Reading side-chain swaps in a minibinder

The target is the YbjN domain-containing protein from Candidatus Phosphoribacter hodrii.

Target sequence: MGFFNNAKLEPTPELAPLTKERIKATLEASSWSYHVDSDGDIGSGWDHGVIWFFTYGNQAEILQVRGIWDGKLSPDDLPQALDVVNEWNCDRLFPKVYARINDEGQLRVISEHTLDYEHGLTDEQLNLHVNTGIATSCQLWERLNEAFPEAAAAAAAE

Starting binder, 87 residues: GVELRQISSEEARERIDAMRDNVLRIYGRAVPPEDRERVEAAVEEGFEEAGGLEEDFDDLSPEEQNRVLQRIQVRLVQAALSGFQRR

Every structure and every effect on binding here is a computed estimate, and none has been measured.

The first candidate carries R15->G and R25->A, both in the binder's first helix. R15 hydrogen-bonds to target S31, and R25 forms a salt bridge with target E124. Do these swaps help or hurt? They hurt, by prediction, and the starting binder remains the best design so far. The candidate cannot be placed reliably on the target. Neither new residue has a side chain that can hydrogen-bond, and glycine tends to loosen a helix, so either swap could be responsible.

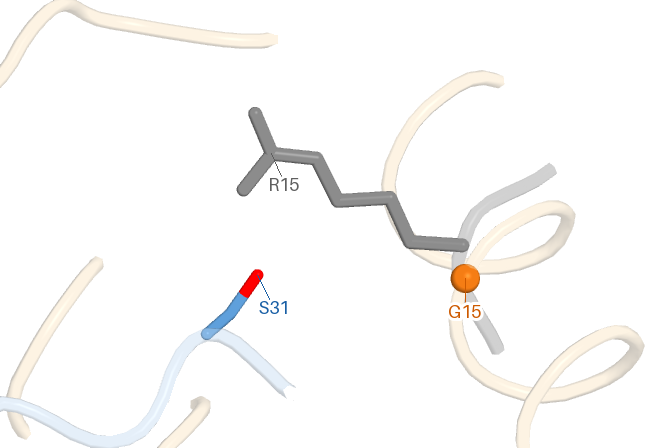
R15->G beside target S31, with the candidate laid onto the earlier pose, the old side chain in gray, the new in orange and the target's residues in blue. In every panel, a dashed line is a polar contact in that particular model; some don't hold up in repeat predictions, and the text doesn't count them.

Next come Q70->R and F84->S, in the binder's third helix. Q70 rests against target W32 and W46, and F84 against target L93. Should we prioritize this candidate when choosing which binders to make? No, predicted binding falls, and its position on the target is uncertain. Arginine may fit poorly beside the tryptophans, while serine offers a leucine little nonpolar surface.

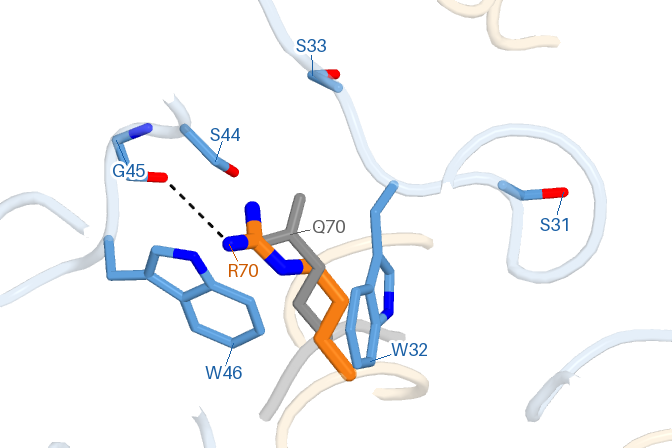
Q70->R among target S31, W32, S33 and W46.

Now take V2->R with R25->E. V2, in the binder's opening loop, lies against target E28 and Y34, while R25 pairs with target E124. Before this goes on the order sheet, does it hurt binding? Yes, binding is expected to suffer, and no dependable pose emerges. Glutamate at 25 would face another negative charge, a plausible penalty that any attraction between the new R2 and target E28 apparently cannot offset.

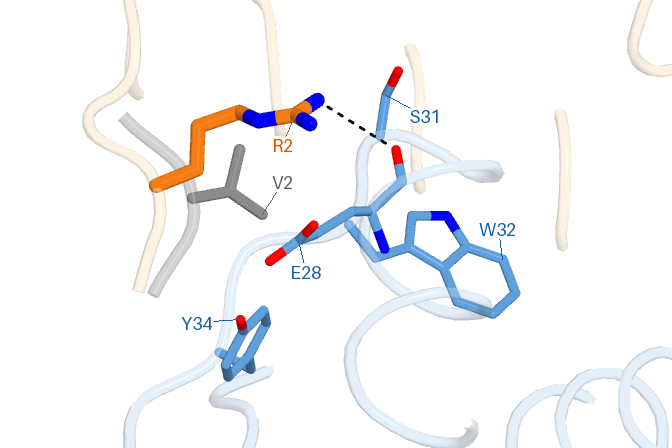
V2->R near target E28, S31, W32 and Y34.

Consider G1->I and Q73->V. The binder's first residue only grazes target Y34, whereas Q73, in the third helix, leans on target W32 and hydrogen-bonds to target N131. Would this be a step backward? Yes, modelled binding worsens, leaving the arrangement of the complex in doubt. Short, branched valine may not reach what glutamine reaches, though the change at position 1 could also contribute.

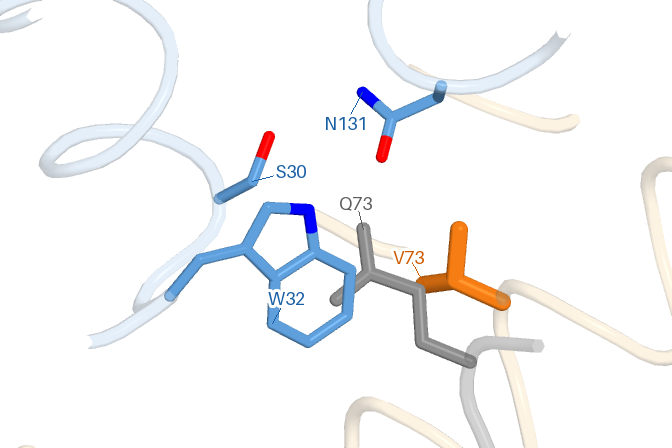
Q73->V with target S30, W32 and N131.

The next candidate combines I26->W and Q73->E. I26, in the first helix, sits against target N127 and L128, and Q73 spans target W32 and N131. True or false: this candidate binds less tightly than the best design so far? True, as predicted, and without a trustworthy pose. Tryptophan may be too bulky against the target's helix, and glutamate would put a charge in a spot that is probably partly buried.

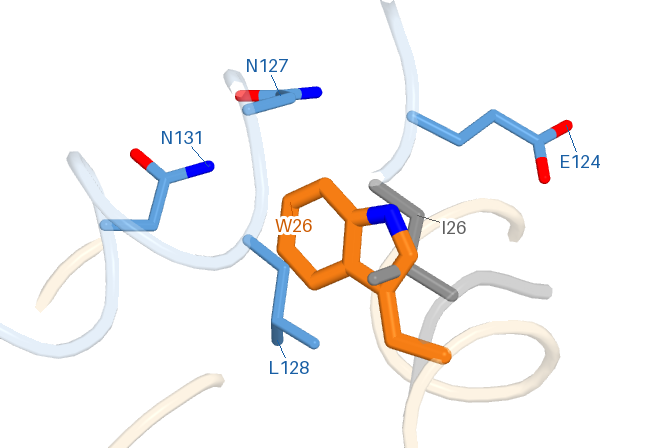
I26->W facing target E124, N127, L128 and N131.

What about N66->D and F84->H? In the third helix, N66 hydrogen-bonds to target S33 and F84 touches target L93. Does the pair help or hurt? It hurts in the calculation, which finds no convincing placement. Aspartate keeps asparagine's shape but cannot donate a side-chain hydrogen bond, and histidine is a more polar partner for leucine. Either difference might matter.

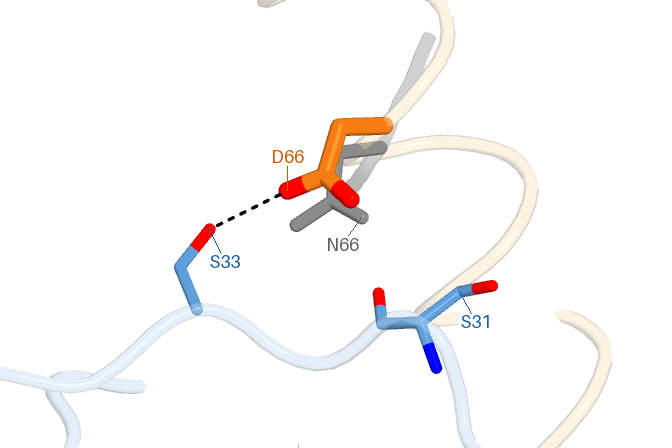
N66->D next to target S31 and S33.

Staying in the third helix, we have R71->H and V77->N. R71 makes a salt bridge with target D47, and V77 nestles against target N131 and A135. Does this candidate deserve priority? No, computed binding drops, and its contacts cannot be read with confidence. Histidine is shorter than arginine and mostly uncharged, so it may lose the bridge, while asparagine brings a polar group to a small nonpolar contact.

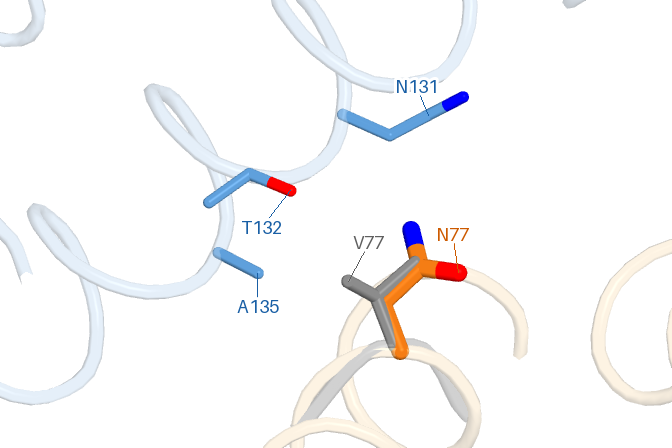
V77->N against target N131, T132 and A135.

Here are Q73->I and R87->H. Q73 contacts target W32 and N131, and R87, at the binder's tail, just brushes target D91. Before we order it, will binding suffer? Yes, according to the prediction, which leaves the pose unresolved. Isoleucine, like valine, branches close to the backbone and may be the wrong shape for position 73. The tail swap looks the less likely cause, but it is not tested alone.

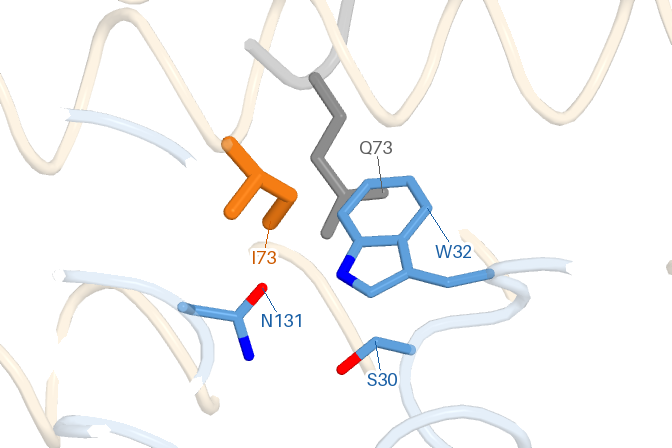
Q73->I near target S30, W32 and N131.

Now try L4->F with V74->R. L4, in the opening loop, has only a glancing contact with target S33. V74, in the third helix, is tucked among target W32, W46, A135 and C138. Is this a step backward? Yes, predicted binding worsens sharply, and no credible complex is found. A long, charged arginine in a largely nonpolar hollow occupied by valine is the likelier culprit.

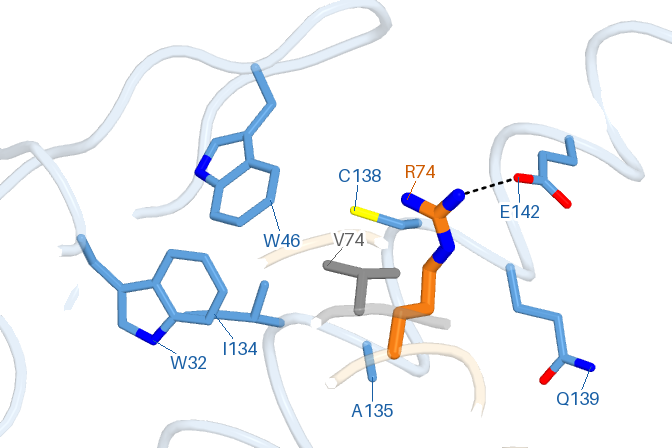
V74->R surrounded by target W32, W46, A135, C138 and E142.

The following candidate has Y27->L and V74->L. Y27, in the first helix, lies on target L128 and hydrogen-bonds to both the side chain and backbone of target T132. V74 fills the hollow by the target's tryptophans. True or false: binding is weaker than for the best design so far? True, it is predicted to be much weaker, with no settled pose. Leucine cannot reproduce tyrosine's hydrogen bonds, and at 74 even a slightly larger nonpolar residue may crowd the site. The blame cannot be divided between them.

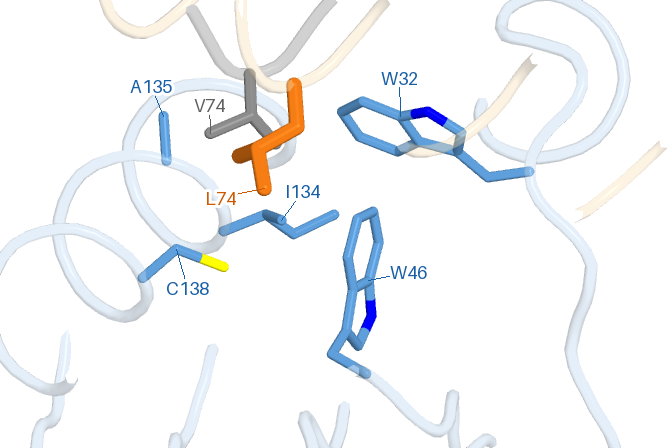
V74->L amid target W32, W46, I134, A135 and C138.

Take R67->N and Q70->L, both in the third helix. R67 makes marginal contact with target D47, and Q70 lies across target W32 and W46. Help or hurt? They hurt badly in the model, and the binder's placement is unreliable. Leucine might seem a natural neighbor for tryptophan, but the site may need glutamine's shape or polar tip. Removing a positive charge near target D47 could add to the cost.

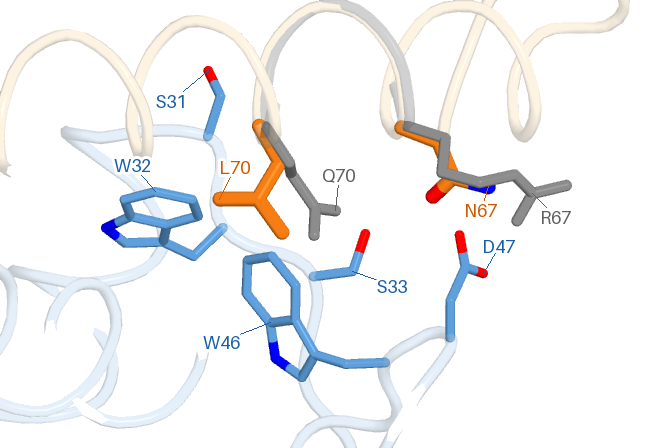
Q70->L and R67->N, laid onto the earlier pose, with target W32, S33, W46 and D47.

Next is R25->G with Q73->I, replacing the binder's salt bridge from position 25 to target E124 and its glutamine beside target W32 and N131. Should this one move up the queue? No, binding is expected to fall, and the pose is again doubtful. Isoleucine at 73 has now lost ground with two different partners, which is suggestive, but glycine at 25 could do its own damage by removing a polar contact and softening the helix.

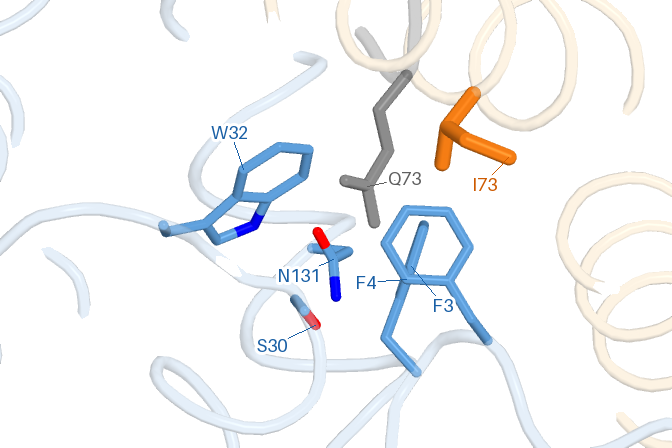
Q73->I alongside target F3, F4, S30, W32 and N131.

Consider Y27->E and R29->Y, in the first helix. Y27 holds target L128 and T132, and R29 forms a salt bridge with target E124. Before it joins the order, does this candidate harm binding? Yes, predicted binding suffers greatly, and no pose can be trusted. Glutamate lacks the ring that covers target L128, and tyrosine has no charge to offer target E124. Both large drops involving position 27 remove its tyrosine, hinting that it is an anchor.

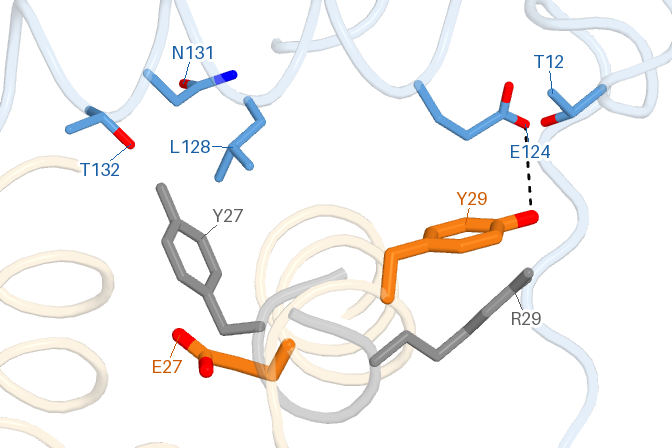
Y27->E and R29->Y opposite target E124, L128, N131 and T132.

Now we have Q70->V and F84->Y. Q70 meets target W32 and W46, and F84 meets target L93. Would the binder lose ground? Yes, a great deal by computation, with no clear way of docking. Tyrosine adds only a hydroxyl, so suspicion falls more on the short valine. Still, positions 70 and 84 have each fared poorly with every replacement, always in company, so neither is cleared.

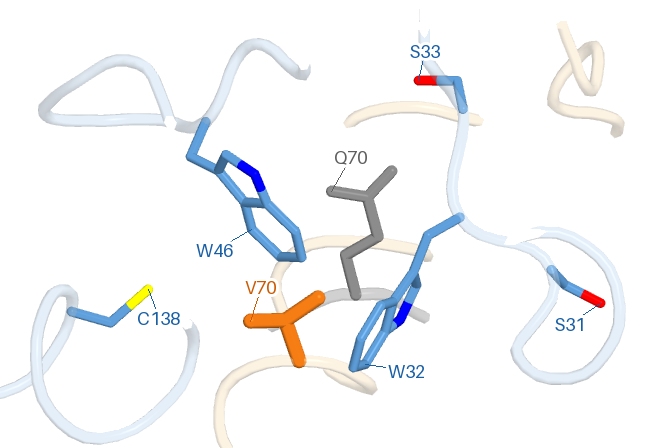
Q70->V beside target S31, W32, S33, W46 and C138.

Then come R29->H and N66->A. Binder R29 pairs with target E124, and binder N66 hydrogen-bonds to target S33. True or false: this candidate holds the target less tightly than the best design so far? True, in the prediction, and its geometry is uncertain. Histidine may be too short and too weakly charged to stand in at 29, and alanine's side chain cannot hydrogen-bond. The starting binder still leads.

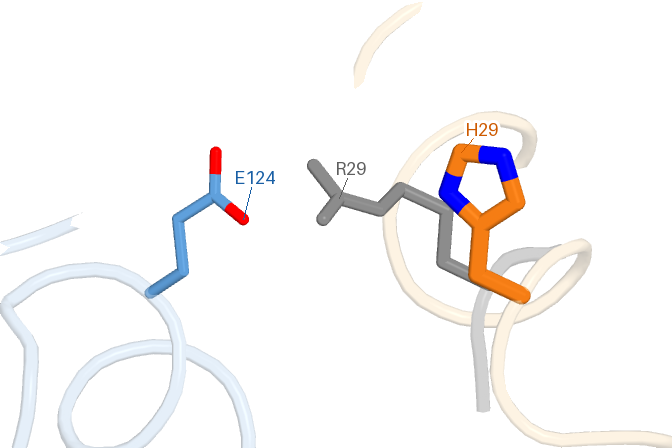
R29->H near target E124.

Take Q73->F and R86->D, both in the third helix. Q73 touches target W32 and hydrogen-bonds to target N131, while R86 has no lasting contact with the target. Do they help or hurt? They help greatly, by prediction, and this becomes the best design so far, carrying both swaps forward.

F73 packs against target W32, W46, N131 and I134. Elsewhere, binder L4 settles on target S33, M19 meets target W32, and R15 hydrogen-bonds to the backbone of target S30. Binder V77 loses touch with target N131, and Q78 loses its hydrogen bond to the backbone of target A135. The broad, flat ring probably fills space that valine and isoleucine cannot, making glutamine's hydrogen bond dispensable. D86 still has no stable target contact, but an indirect contribution cannot be excluded.

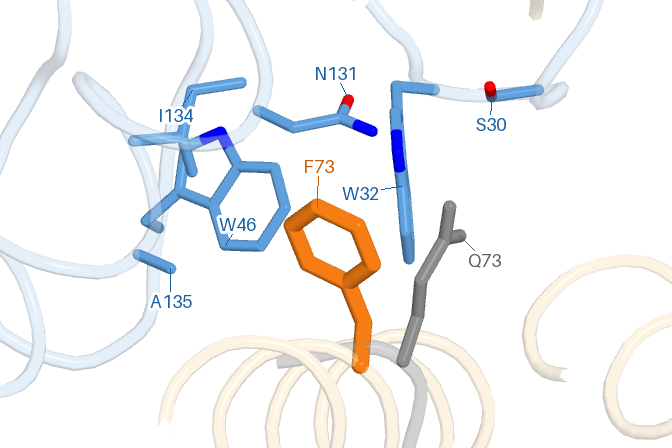
Q73->F among target W32, W46, N131, I134 and A135.

On that design, try V2->L and I26->L. Binder V2 now touches target E28, and I26 lies against target E124, N127 and L128. Should we prioritize this candidate? Yes, predicted binding rises, and both swaps stay in the new best design so far. L2 reaches target S31 and S33 as well as E28, while L26 keeps the same neighbors. Extra reach at 2 may help, and leucine generally suits a helix better than isoleucine without tryptophan's bulk. Their separate contributions are unknown.

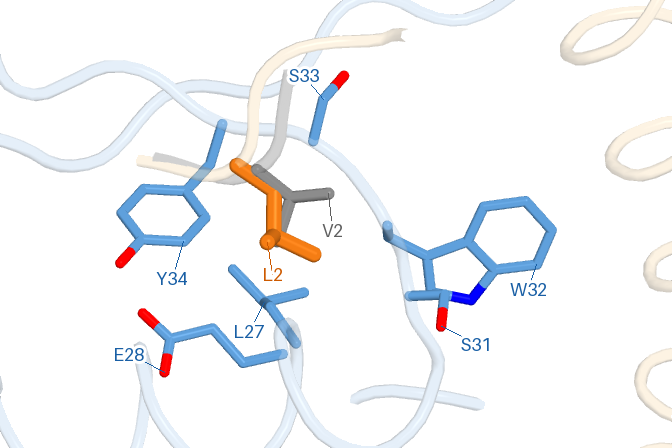
V2->L with target E28, S31, S33 and Y34.

Now add R25->H and P62->A. R25 packs against target E124 and forms a salt bridge with it, while P62, in the third helix, makes no consistent target contact. Before this goes on the order sheet, does it hurt binding? No, it is predicted to help, and both swaps are kept. H25 packs against and hydrogen-bonds to target E124, and binder R67 gains a salt bridge with target D47. Position 25 may need a compatible polar partner for that glutamate more than a full positive charge, which would also fit the results with alanine, glycine and glutamate. A62 stays off the target, though it could contribute by changing the helix.

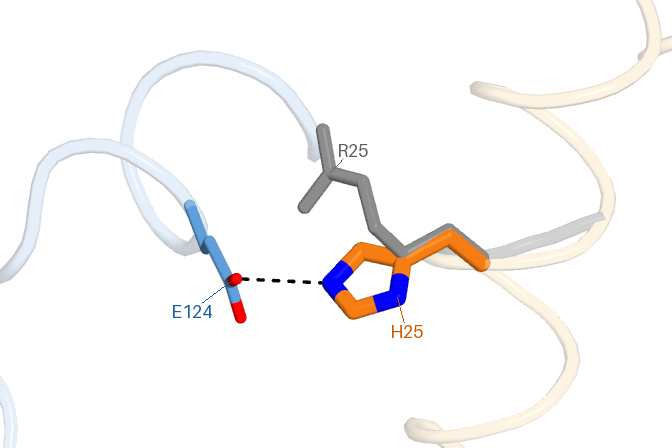
R25->H facing target E124.

This last candidate is the best overall, with a confidently modelled interface and far better predicted binding than the start. It carries V2->L, R25->H, I26->L, P62->A, Q73->F and R86->D.

Final binder: GLELRQISSEEARERIDAMRDNVLHLYGRAVPPEDRERVEAAVEEGFEEAGGLEEDFDDLSAEEQNRVLQRIFVRLVQAALSGFQDR

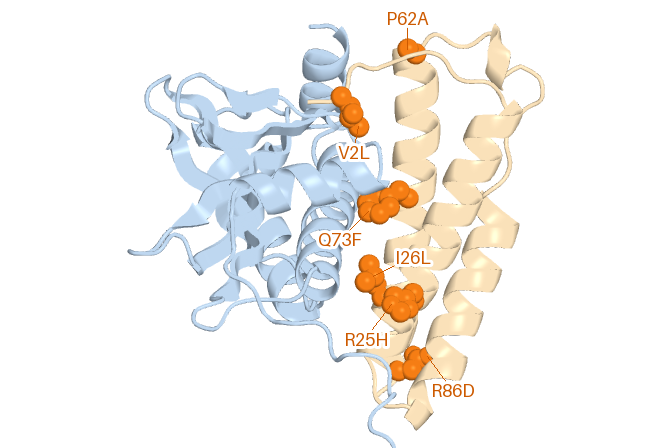
The whole final complex, with the target in pale blue, the binder in pale orange and side chains that differ from the start as orange spheres.

So what does this target want? Since every candidate changes two residues, the lessons about single positions are inferences. Above all, the predictions favor covering target W32 and W46. Binder F73 supplies an aromatic ring there, supported by M19 and L69 on W32 and by Q70, which touches both tryptophans and hydrogen-bonds to the backbone of target G45. Small nonpolar V74 and V77 fit against target C138 and A135.

Along the binder's first helix, the predictions favor leucine at 26 and tyrosine at 27 against target L128, with the tyrosine hydrogen-bonding to target T132. Target E124 takes a hydrogen bond from H25 and a salt bridge from R29. Binder R67 and R75 answer target D47 and E142, and leucines at 2 and 4 lie against target S33.

The predictions argue against valine, isoleucine or glutamate at 73, larger residues at 74, tryptophan at 26, and replacing Y27 or Q70. They also disfavor leaving target E124 with fewer polar partners or facing it with another acid.